# Reading a minibinder's interface with a Bifidobacterium glyoxalase family protein

The starting design is a 94-residue minibinder that lays a five-stranded sheet against helices of its target, a glyoxalase family protein from Bifidobacterium. One edge of the sheet reaches across to a target strand.

Target sequence: MIDHITLHVSDVGRSLEFYTRLLAPLGYITKVRHGETVGFGANDGTPRSDFYLSPRPASVEPSPQAAAPEQPSPVTHIAFRADGESSVRRFHQAGIAAGGKDNGEAGPRDYHPGYYAAFIVDPDGNNIEAVVDWSHHATLPAASPRDS

Starting design: SKKEFKKYFPKIVKEAIKKIKKKIGASSDSETEVIKIKPDEGAFDIIIDGEKFILLAVLEEDDNGDLYFFVTVVKYTPDGSELLFNFNINIKKQ

Here is the predicted structure of the unmutated complex.
Amino acid sequence: MIDHITLHVSDVGRSLEFYTRLLAPLGYITKVRHGETVGFGANDGTPRSDFYLSPRPASVEPSPQAAAPEQPSPVTHIAFRADGESSVRRFHQAGIAAGGKDNGEAGPRDYHPGYYAAFIVDPDGNNIEAVVDWSHHATLPAASPRDS
Amino acid sequence: SKKEFKKYFPKIVKEAIKKIKKKIGASSDSETEVIKIKPDEGAFDIIIDGEKFILLAVLEEDDNGDLYFFVTVVKYTPDGSELLFNFNINIKKQ
């Protein structure tokens, strides 16, 4: 189990506003600030954060191959668990409304059983996914008012 | 659709302001501003006495096929946010 991820972004203020909108349908809120780093976590009444935004490190050289004429932009792919297909659809609409780029409408995928996902490109070109699959009946009990 | 968002935008905003003011204990006379982000896609902000609230309205269909807007309200600051509540605005088919 991954405990947390830090995403290094070009503009923390811009990404903070973007991710606050994008992740709200998944029940994420900002919980903590450590200097220029902001932490997001599930709205579960705990201080736990598992997704962080930090500015790109100033001391990191772009590449030992900086003499190369083209250096690819650092991009990553992060998938967040959703608690249902409605949350995946809301995530996608939130991402578009927040100024992200559509990278896959909410819908089924041919990955593994019950896979339903949507994809949004963030301000720095990262591919951000919300997903629910065959395991969605195992949602976190403390954060969701479920009848079944 | 963008047409449904445009038609219902005034009602969504009116209900959102009412519910936020009740939730935070603001008077009906509190200074209120609406900021359109992408209103045809359901994104707008509300400022009440300098406090920012992020709203997202999503067009959805229930199990009976009836349309509604699902509206999420988040209190926003750079140091933290809070999911205040959600509410629905029903749509009648014409």
């Amino acid at each position: 189990m991954i405990d947390h991820i830090t995403l290094h972004v070009s503009d923390v203020g811009r990404s903070l506003e973007f991710y606050t909108r994008l992740l709200a349908p998944l029940g994420y809120i900002t919980k903590v600030r450590h200097g220029e780093t902001v932490g997001f976590g599930a709205n579960d009444g705990t201080p736990r954060s598992d997704f962080y935004l930090s500015p790109r490190p100033a001391s990191v050289e772009p590449s030992p191959q900086a003499a190369a004429p083209e250096q690819p932009s650092p991009v990553t792919h992060i998938a967040f668990r959703a608690d249902g297909e409605s949350s995946v659809r809301r995530f996608h609409q939130a991402g578009i409304a927040a100024g992200g780029k559509d990278n896959g409408e909410a819908g089924p995928r041919d990955y593994h059983p019950g896979y339903y996902a949507a994809f949004i490109v963030d301000p720095d070109g990262n591919n951000i996914e919300a997903v629910v699959d065959w395991s969605h009946h195992a949602t976190l009990p403390a954060a969701s008012p479920r009848d079944s | 659709s963008k047409k449904e968002f445009k038609k219902y935008f005034p009602k969504i905003v009116k209900e959102a302001i009412k519910k936020i003011k009740k939730k935070i204990g603001a008077s009906s006379d509190s200074e209120t501003e609406v900021i359109k982000i992408k209103p045809d896609e359901g994104a707008f902000d509300i400022i009440i006495d300098g406090e920012k609230f992020i709203l997202l309205a999503v067009l959805e269909e229930d199990d009976n096929g009836d349309l509604y807007f699902f509206v999420t309200v988040v209190k926003y600051t750079p140091d933290g946010s809070e999911l205040l509540f959600n509410f629905n605005i029903n749509i009648k088919k014409q």

The binder's Asp45, Lys52, Glu60 and Asp79 form salt bridges with the target's Arg21, Glu17, Arg90 and Arg33, respectively. Nonpolar side chains on the sheet rest against the helices, while the binder's Ser81 hydrogen-bonds to the target's Thr30.

All structures and outcomes here come from computation, and none from experiment. Each candidate makes one edit to the parent sequence, the best binder design up to that point.

## 1. What does Leu56Trp do?

With Leu56Trp, predicted affinity decreases sharply. Leu56, on the binder's third strand, rests against the target's Ala94, whereas the tryptophan version cannot be placed reliably on the target. The large ring probably has too little room between sheet and helices. The parent sequence stays.

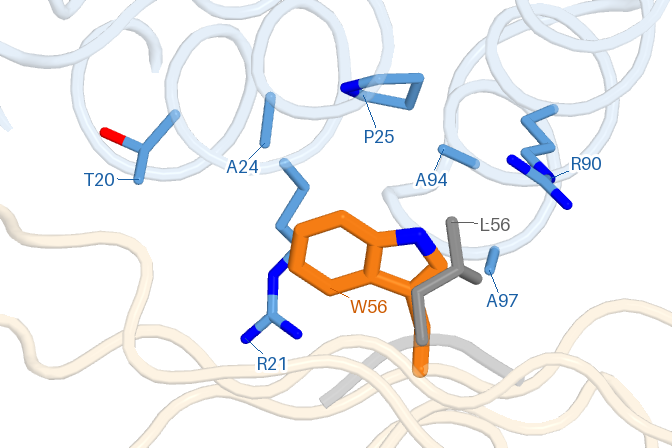
Leu56Trp near the target's Arg21, Ala94 and Ala97, with the old side chain in gray, the new one in orange and target residues in blue. In every panel, a dashed line is a polar contact in that particular model; a bond that most other predictions lack is treated as absent in the text.

## 2. How does Glu60Gln fare?

Glu60Gln is far inferior by the score and is dropped. Glu60, further along the third strand, forms a salt bridge with the target's Arg90. Glutamine has a similar shape but no charge, and the model finds no dependable binding arrangement, suggesting that the charge helps position the binder.

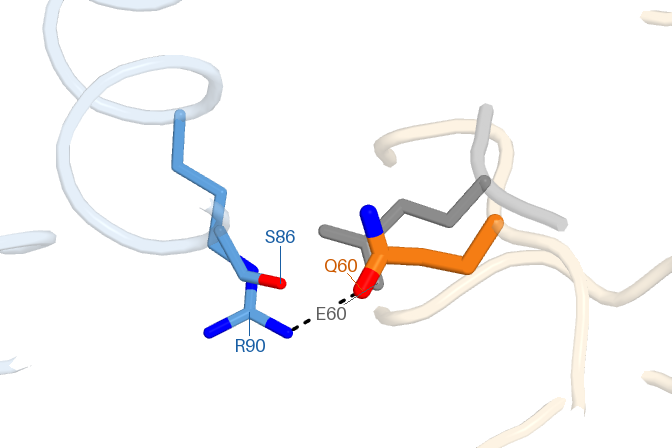
Glu60Gln with the target's Ser86 and Arg90.

## 3. What happens with Val58Glu?

Val58Glu comes out behind in the prediction and is not kept. Both side chains lie against the target's Arg90 and Gln93 from the third strand, and the binder's Leu59 gains a backbone hydrogen bond to Gln93. The glutamate forms no salt bridge, however, so it may pay for partly burying a charge without compensation.

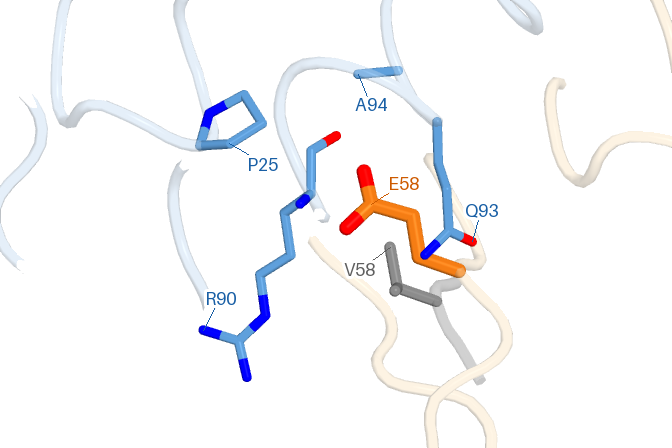
Val58Glu among the target's Pro25, Arg90, Gln93 and Ala94.

## 4. Where does Glu82Leu lead?

The Glu82Leu candidate is much less likely to bind, by the model, and is discarded. Glu82, on the fifth strand, only grazes the target's Ile29, and leucine makes no lasting contact. The binder also loses Tyr76's contact with the target's Thr20 and Ser81's hydrogen bond to the Thr30 backbone. The cost may therefore be indirect, through a shift of this edge of the sheet.

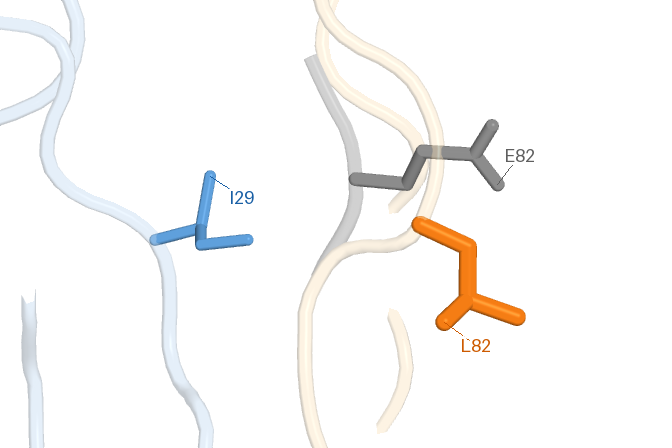
Glu82Leu beside the target's Ile29.

## 5. What about Val58Ile?

Val58Ile leaves predicted affinity about the same, so valine stays. Isoleucine meets the same Arg90 and Gln93 on the target. Elsewhere, the binder's Ile54 reaches Thr20 and its Leu59 backbone bonds to Gln93, while its Tyr76 leaves Glu17. Either branched, nonpolar side chain seems to suit this spot better than glutamate.

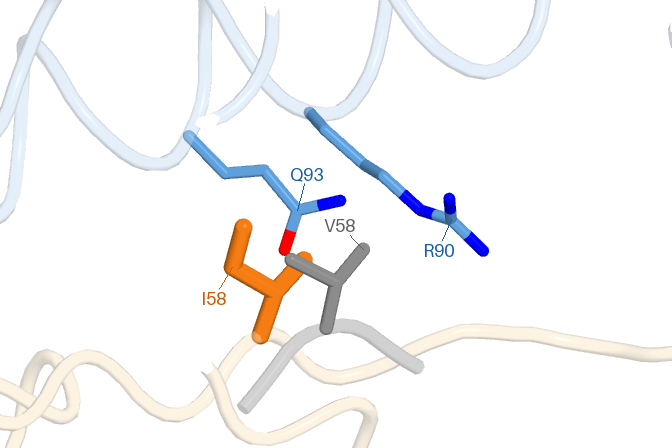
Val58Ile with the target's Arg90 and Gln93.

## 6. How does Phe70Arg compare?

Phe70Arg is expected to be a weaker binder and is set aside. Phe70, on the fourth strand, leans against the target's Arg90. Arginine still touches it but brings two positive charges together, and their repulsion plausibly explains the decline. The binder's Ile54 replaces Tyr76 against the target's Thr20, and the Leu59 backbone bond to Gln93 reappears without offsetting the loss.

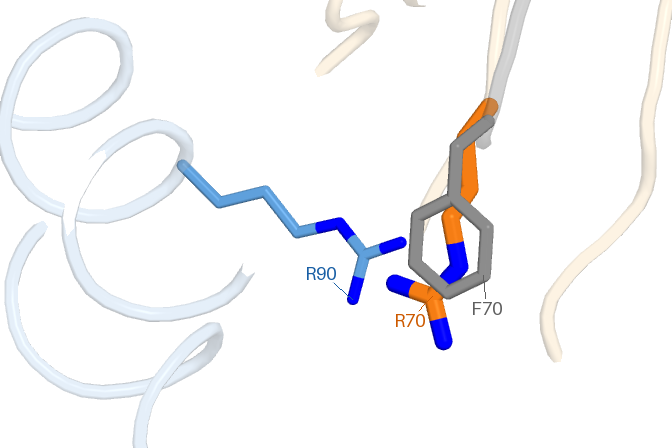
Phe70Arg next to the target's Arg90.

## 7. What comes of Thr77Ser?

Thr77Ser is superior by the score and becomes the parent sequence. The edit removes a methyl group near the end of the fourth strand. Neither threonine nor serine touches the target consistently, so the contacts do not explain the gain.

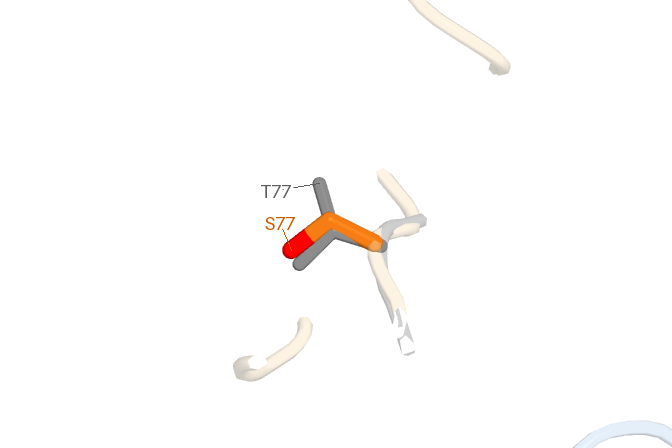
Thr77Ser, with no target residue close enough to be drawn.

## 8. What is the effect of Glu41Leu?

Glu41Leu falls far behind in the prediction and is not carried forward. Glu41 sits in a binder loop, brushing the target's Ile96 and Ala97, and leucine holds on to neither. The binder's Lys38 loses both its hydrogen bond to the Ile96 backbone and its contact with Ala97, and Tyr76 loses the target's Leu16. A greasier loop may settle differently and displace its neighbors.

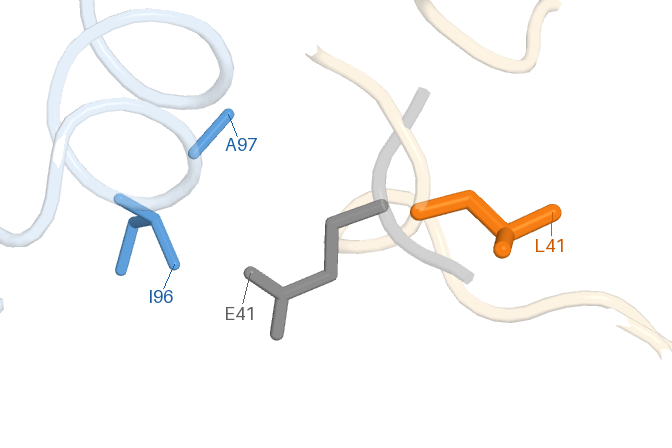
Glu41Leu near the target's Ile96 and Ala97.

## 9. How does Asp79Glu turn out?

Asp79Glu is about level with the parent sequence by the score, and aspartate stays. In the current parent, this loop residue only just reaches the target's Arg33, and the longer glutamate finds no regular partner. With so little contact at stake, the swap appears to matter little.

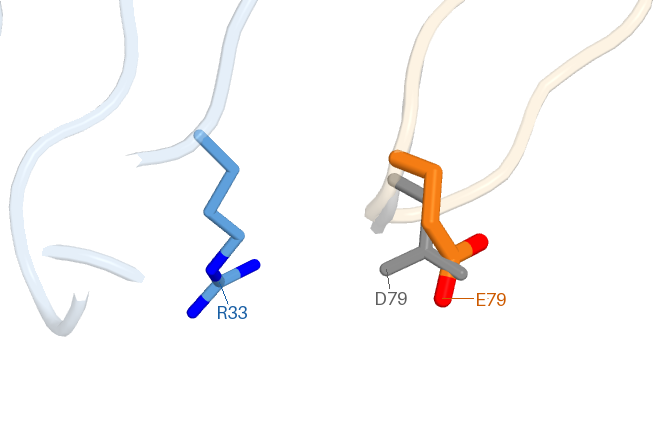
Asp79Glu with the target's Arg33.

## 10. What does Glu60Lys do?

Predicted affinity decreases steeply with Glu60Lys, which is dropped. The edit puts a positive charge where glutamate pairs with the target's Arg90, and the model can no longer settle on how the proteins meet. As with glutamine, losing the salt bridge is the likely cause, perhaps joined here by repulsion.

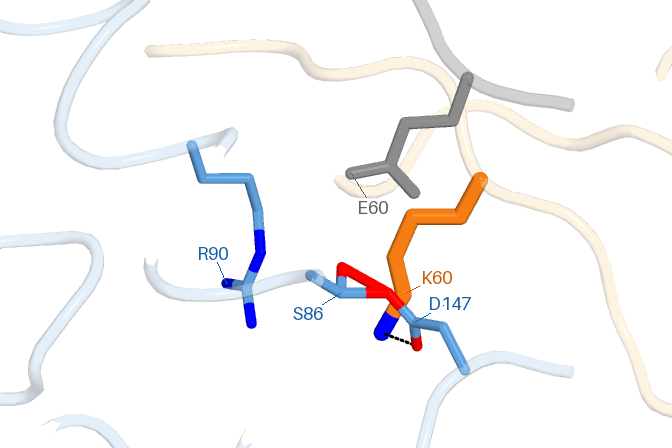
Glu60Lys near the target's Ser86, Arg90 and Asp147.

## 11. What happens with Lys52Pro?

Lys52Pro is expected to be a much weaker binder, so lysine stays. On the third strand, Lys52 forms a salt bridge with the target's Glu17 despite lying near the positive Arg21, while proline keeps no contact. The binder's Glu41 gains contact with Ala97, but its Lys38 loses the hydrogen bond to Ile96. Proline also lacks the backbone NH used in strand pairing, so both lost charge and a distorted sheet could contribute.

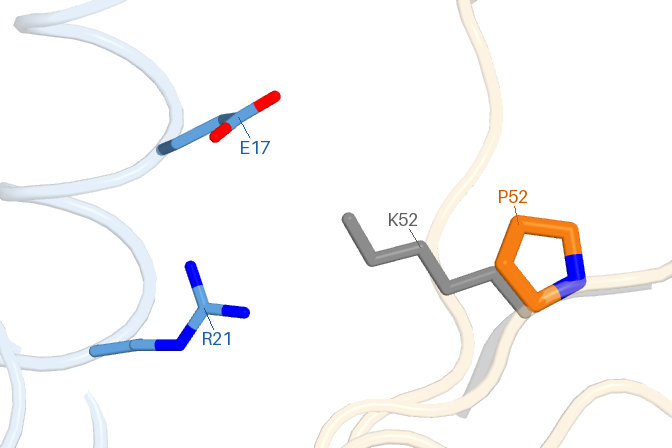
Lys52Pro with the target's Glu17 and Arg21.

## 12. Where does Gly80Lys lead?

Gly80Lys comes out ahead in the prediction and joins Thr77Ser in the parent sequence. At the start of the fifth strand, glycine hardly meets the target's Thr30, whereas lysine hydrogen-bonds to it through its own backbone. The binder's Asp79 also settles against Arg33, and its Glu41 against Ala97. Since the new bond uses the backbone, the gain may come from replacing a flexible glycine rather than from adding charge.

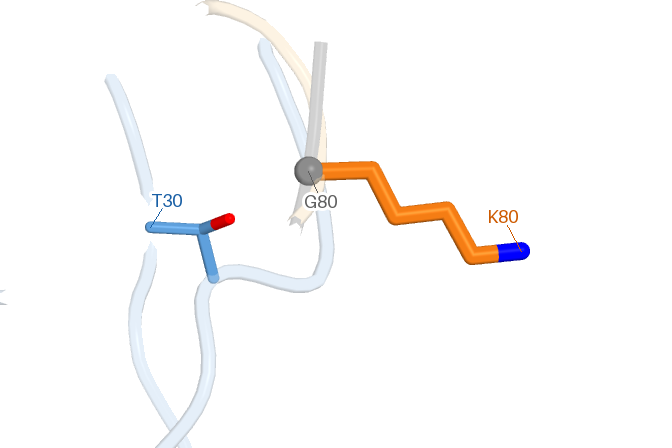
Gly80Lys beside the target's Thr30.

## 13. How does Thr72Ile fare?

With Thr72Ile, predicted affinity increases, and the edit is carried forward. Threonine on the fourth strand has no persistent target contact, but isoleucine nestles against the target's Ala24 and Pro25. The binder's Leu59 also gains its backbone bond to Gln93. Isoleucine keeps the branching that strands favor while offering more hydrocarbon, which probably suits this nonpolar patch.

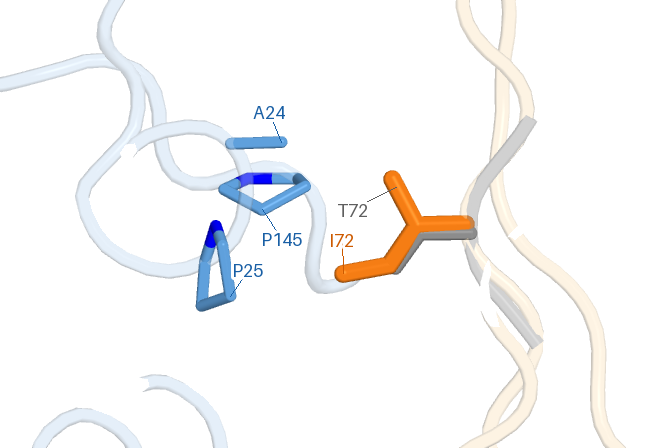
Thr72Ile with the target's Ala24, Pro25 and Pro145.

## 14. What about Leu56Ala?

Leu56Ala is about as likely to bind as the parent sequence, by the model, and leucine is retained. Leu56 now rests against the target's Arg21, while alanine merely skims Ala94. The binder's Lys52 also ceases to crowd the similarly charged Arg21, which may offset the lost packing. Taken with the tryptophan result, this suggests that excess bulk matters more here than a little empty space.

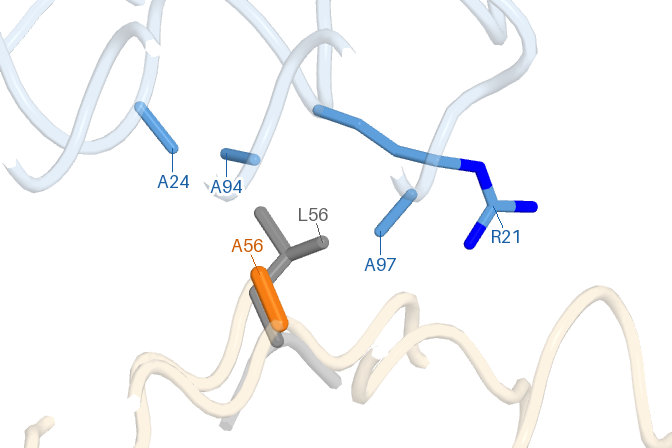
Leu56Ala among the target's Arg21, Ala24, Ala94 and Ala97.

## 15. What comes of Leu83Glu?

Leu83Glu is inferior by the score and is discarded. From the fifth strand, Leu83 fits among the target's Ala24, Gly27, Ile29, Asn43 and Pro145, and glutamate maintains none of these contacts. The binder's Asp79 also loses its salt bridge with Arg33, and its Leu56 shifts from Arg21 to Ala94. This largely nonpolar pocket seems a poor home for a charge.

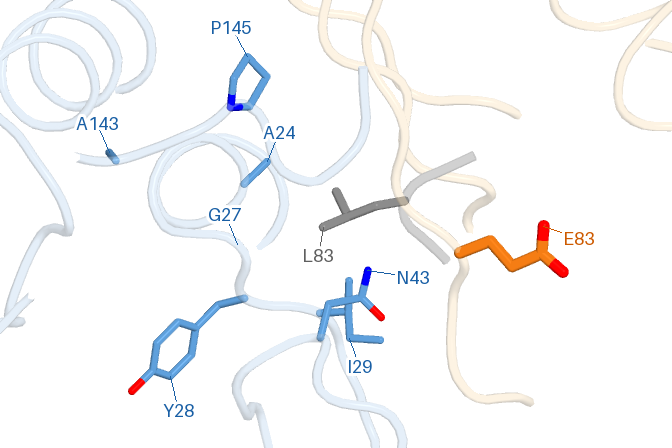
Leu83Glu near the target's Ala24, Gly27, Ile29, Asn43 and Pro145.

## 16. How does Glu60Gln compare in this parent sequence?

Glu60Gln again comes out behind in the prediction, though less severely, and glutamate stays. This time glutamine remains against the target's Arg90 and hydrogen-bonds to it. The edits adopted since may help hold the binder in place, but a neutral hydrogen bond appears to be an incomplete substitute for the salt bridge.

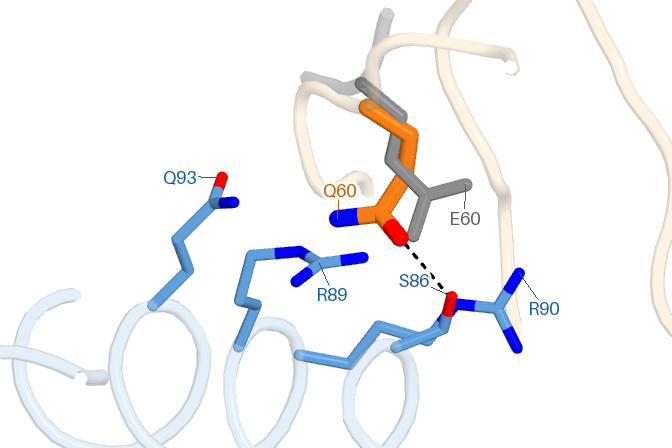
Glu60Gln with the target's Ser86, Arg89, Arg90 and Gln93.

## 17. What is the effect of Phe70Tyr?

Predicted affinity is essentially unchanged with Phe70Tyr, so phenylalanine remains. Both rings lie against the target's Arg90, and tyrosine's hydroxyl adds no hydrogen bond to the target. An uncharged aromatic ring appears sufficient, consistent with the poorer showing of arginine.

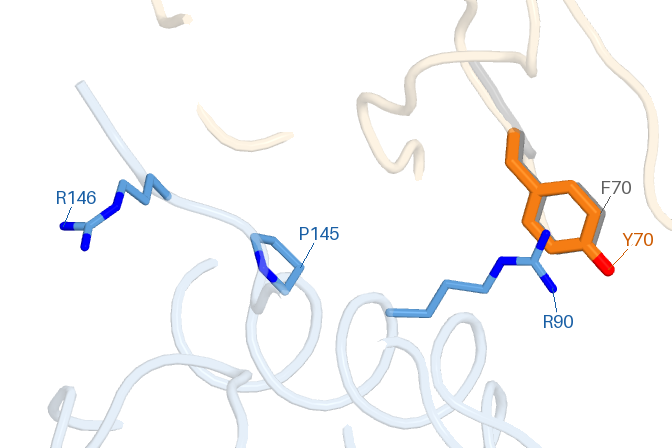
Phe70Tyr near the target's Arg90, Pro145 and Arg146.

## 18. How does Ala43Ile turn out?

The Ala43Ile candidate is less likely to bind, by the model, and is not kept. Ala43, on the second strand, touches the target's Ala97, and isoleucine reaches Arg21 as well. However, the binder's Ile54 loses the target's Thr20 and its Tyr76 loses Glu17, although Asp45 also escapes Glu17's negative charge. The larger side chain may prop the sheet away from that helix.

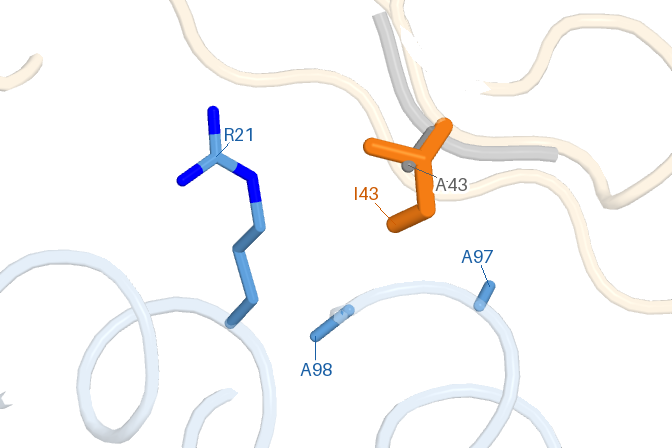
Ala43Ile with the target's Arg21, Ala97 and Ala98.

## What does this target want from a binder?

The best design combines Thr77Ser, Gly80Lys and Thr72Ile. It is far superior to the starting design by the score, and its interface is predicted with confidence.

Final design: SKKEFKKYFPKIVKEAIKKIKKKIGASSDSETEVIKIKPDEGAFDIIIDGEKFILLAVLEEDDNGDLYFFVIVVKYSPDKSELLFNFNINIKKQ

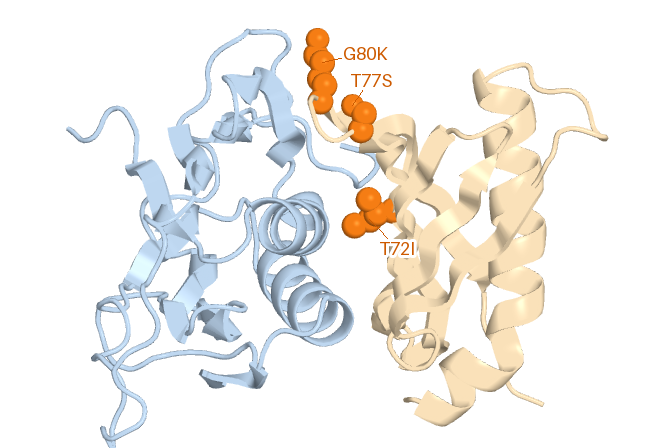
The whole final complex, with the target in pale blue, the binder in pale orange and the side chains that differ from the start as orange spheres.

The predictions favor complementary charges, with the binder's Glu60 facing the target's Arg90 and Lys52 facing Glu17. Salt bridges from the binder's Asp45 to Arg21 and Asp79 to Arg33 accompany them, although position 79 tolerates glutamate.

They also favor well-fitted nonpolar side chains: Ile72 against the target's Ala24 and Pro25, Leu83 in the pocket by Ile29, valine or isoleucine at 58, and phenylalanine or tyrosine at 70 against Arg90. The binder's Ile54 and Tyr76 cover the helix around the target's Thr20, and its Ser81 hydrogen-bonds to Thr30, though these positions are untested. Nearby, the model prefers lysine to glycine at binder position 80 and, for unclear reasons, serine to threonine at 77.

The predictions argue against added bulk at binder positions 43 and 56, glutamate at 58 or 83, proline at 52, and a positive charge facing the target's Arg90. They also disfavor leucine in place of the binder's Glu41 or Glu82, where even a residue with little direct contact seems to support the interface around it.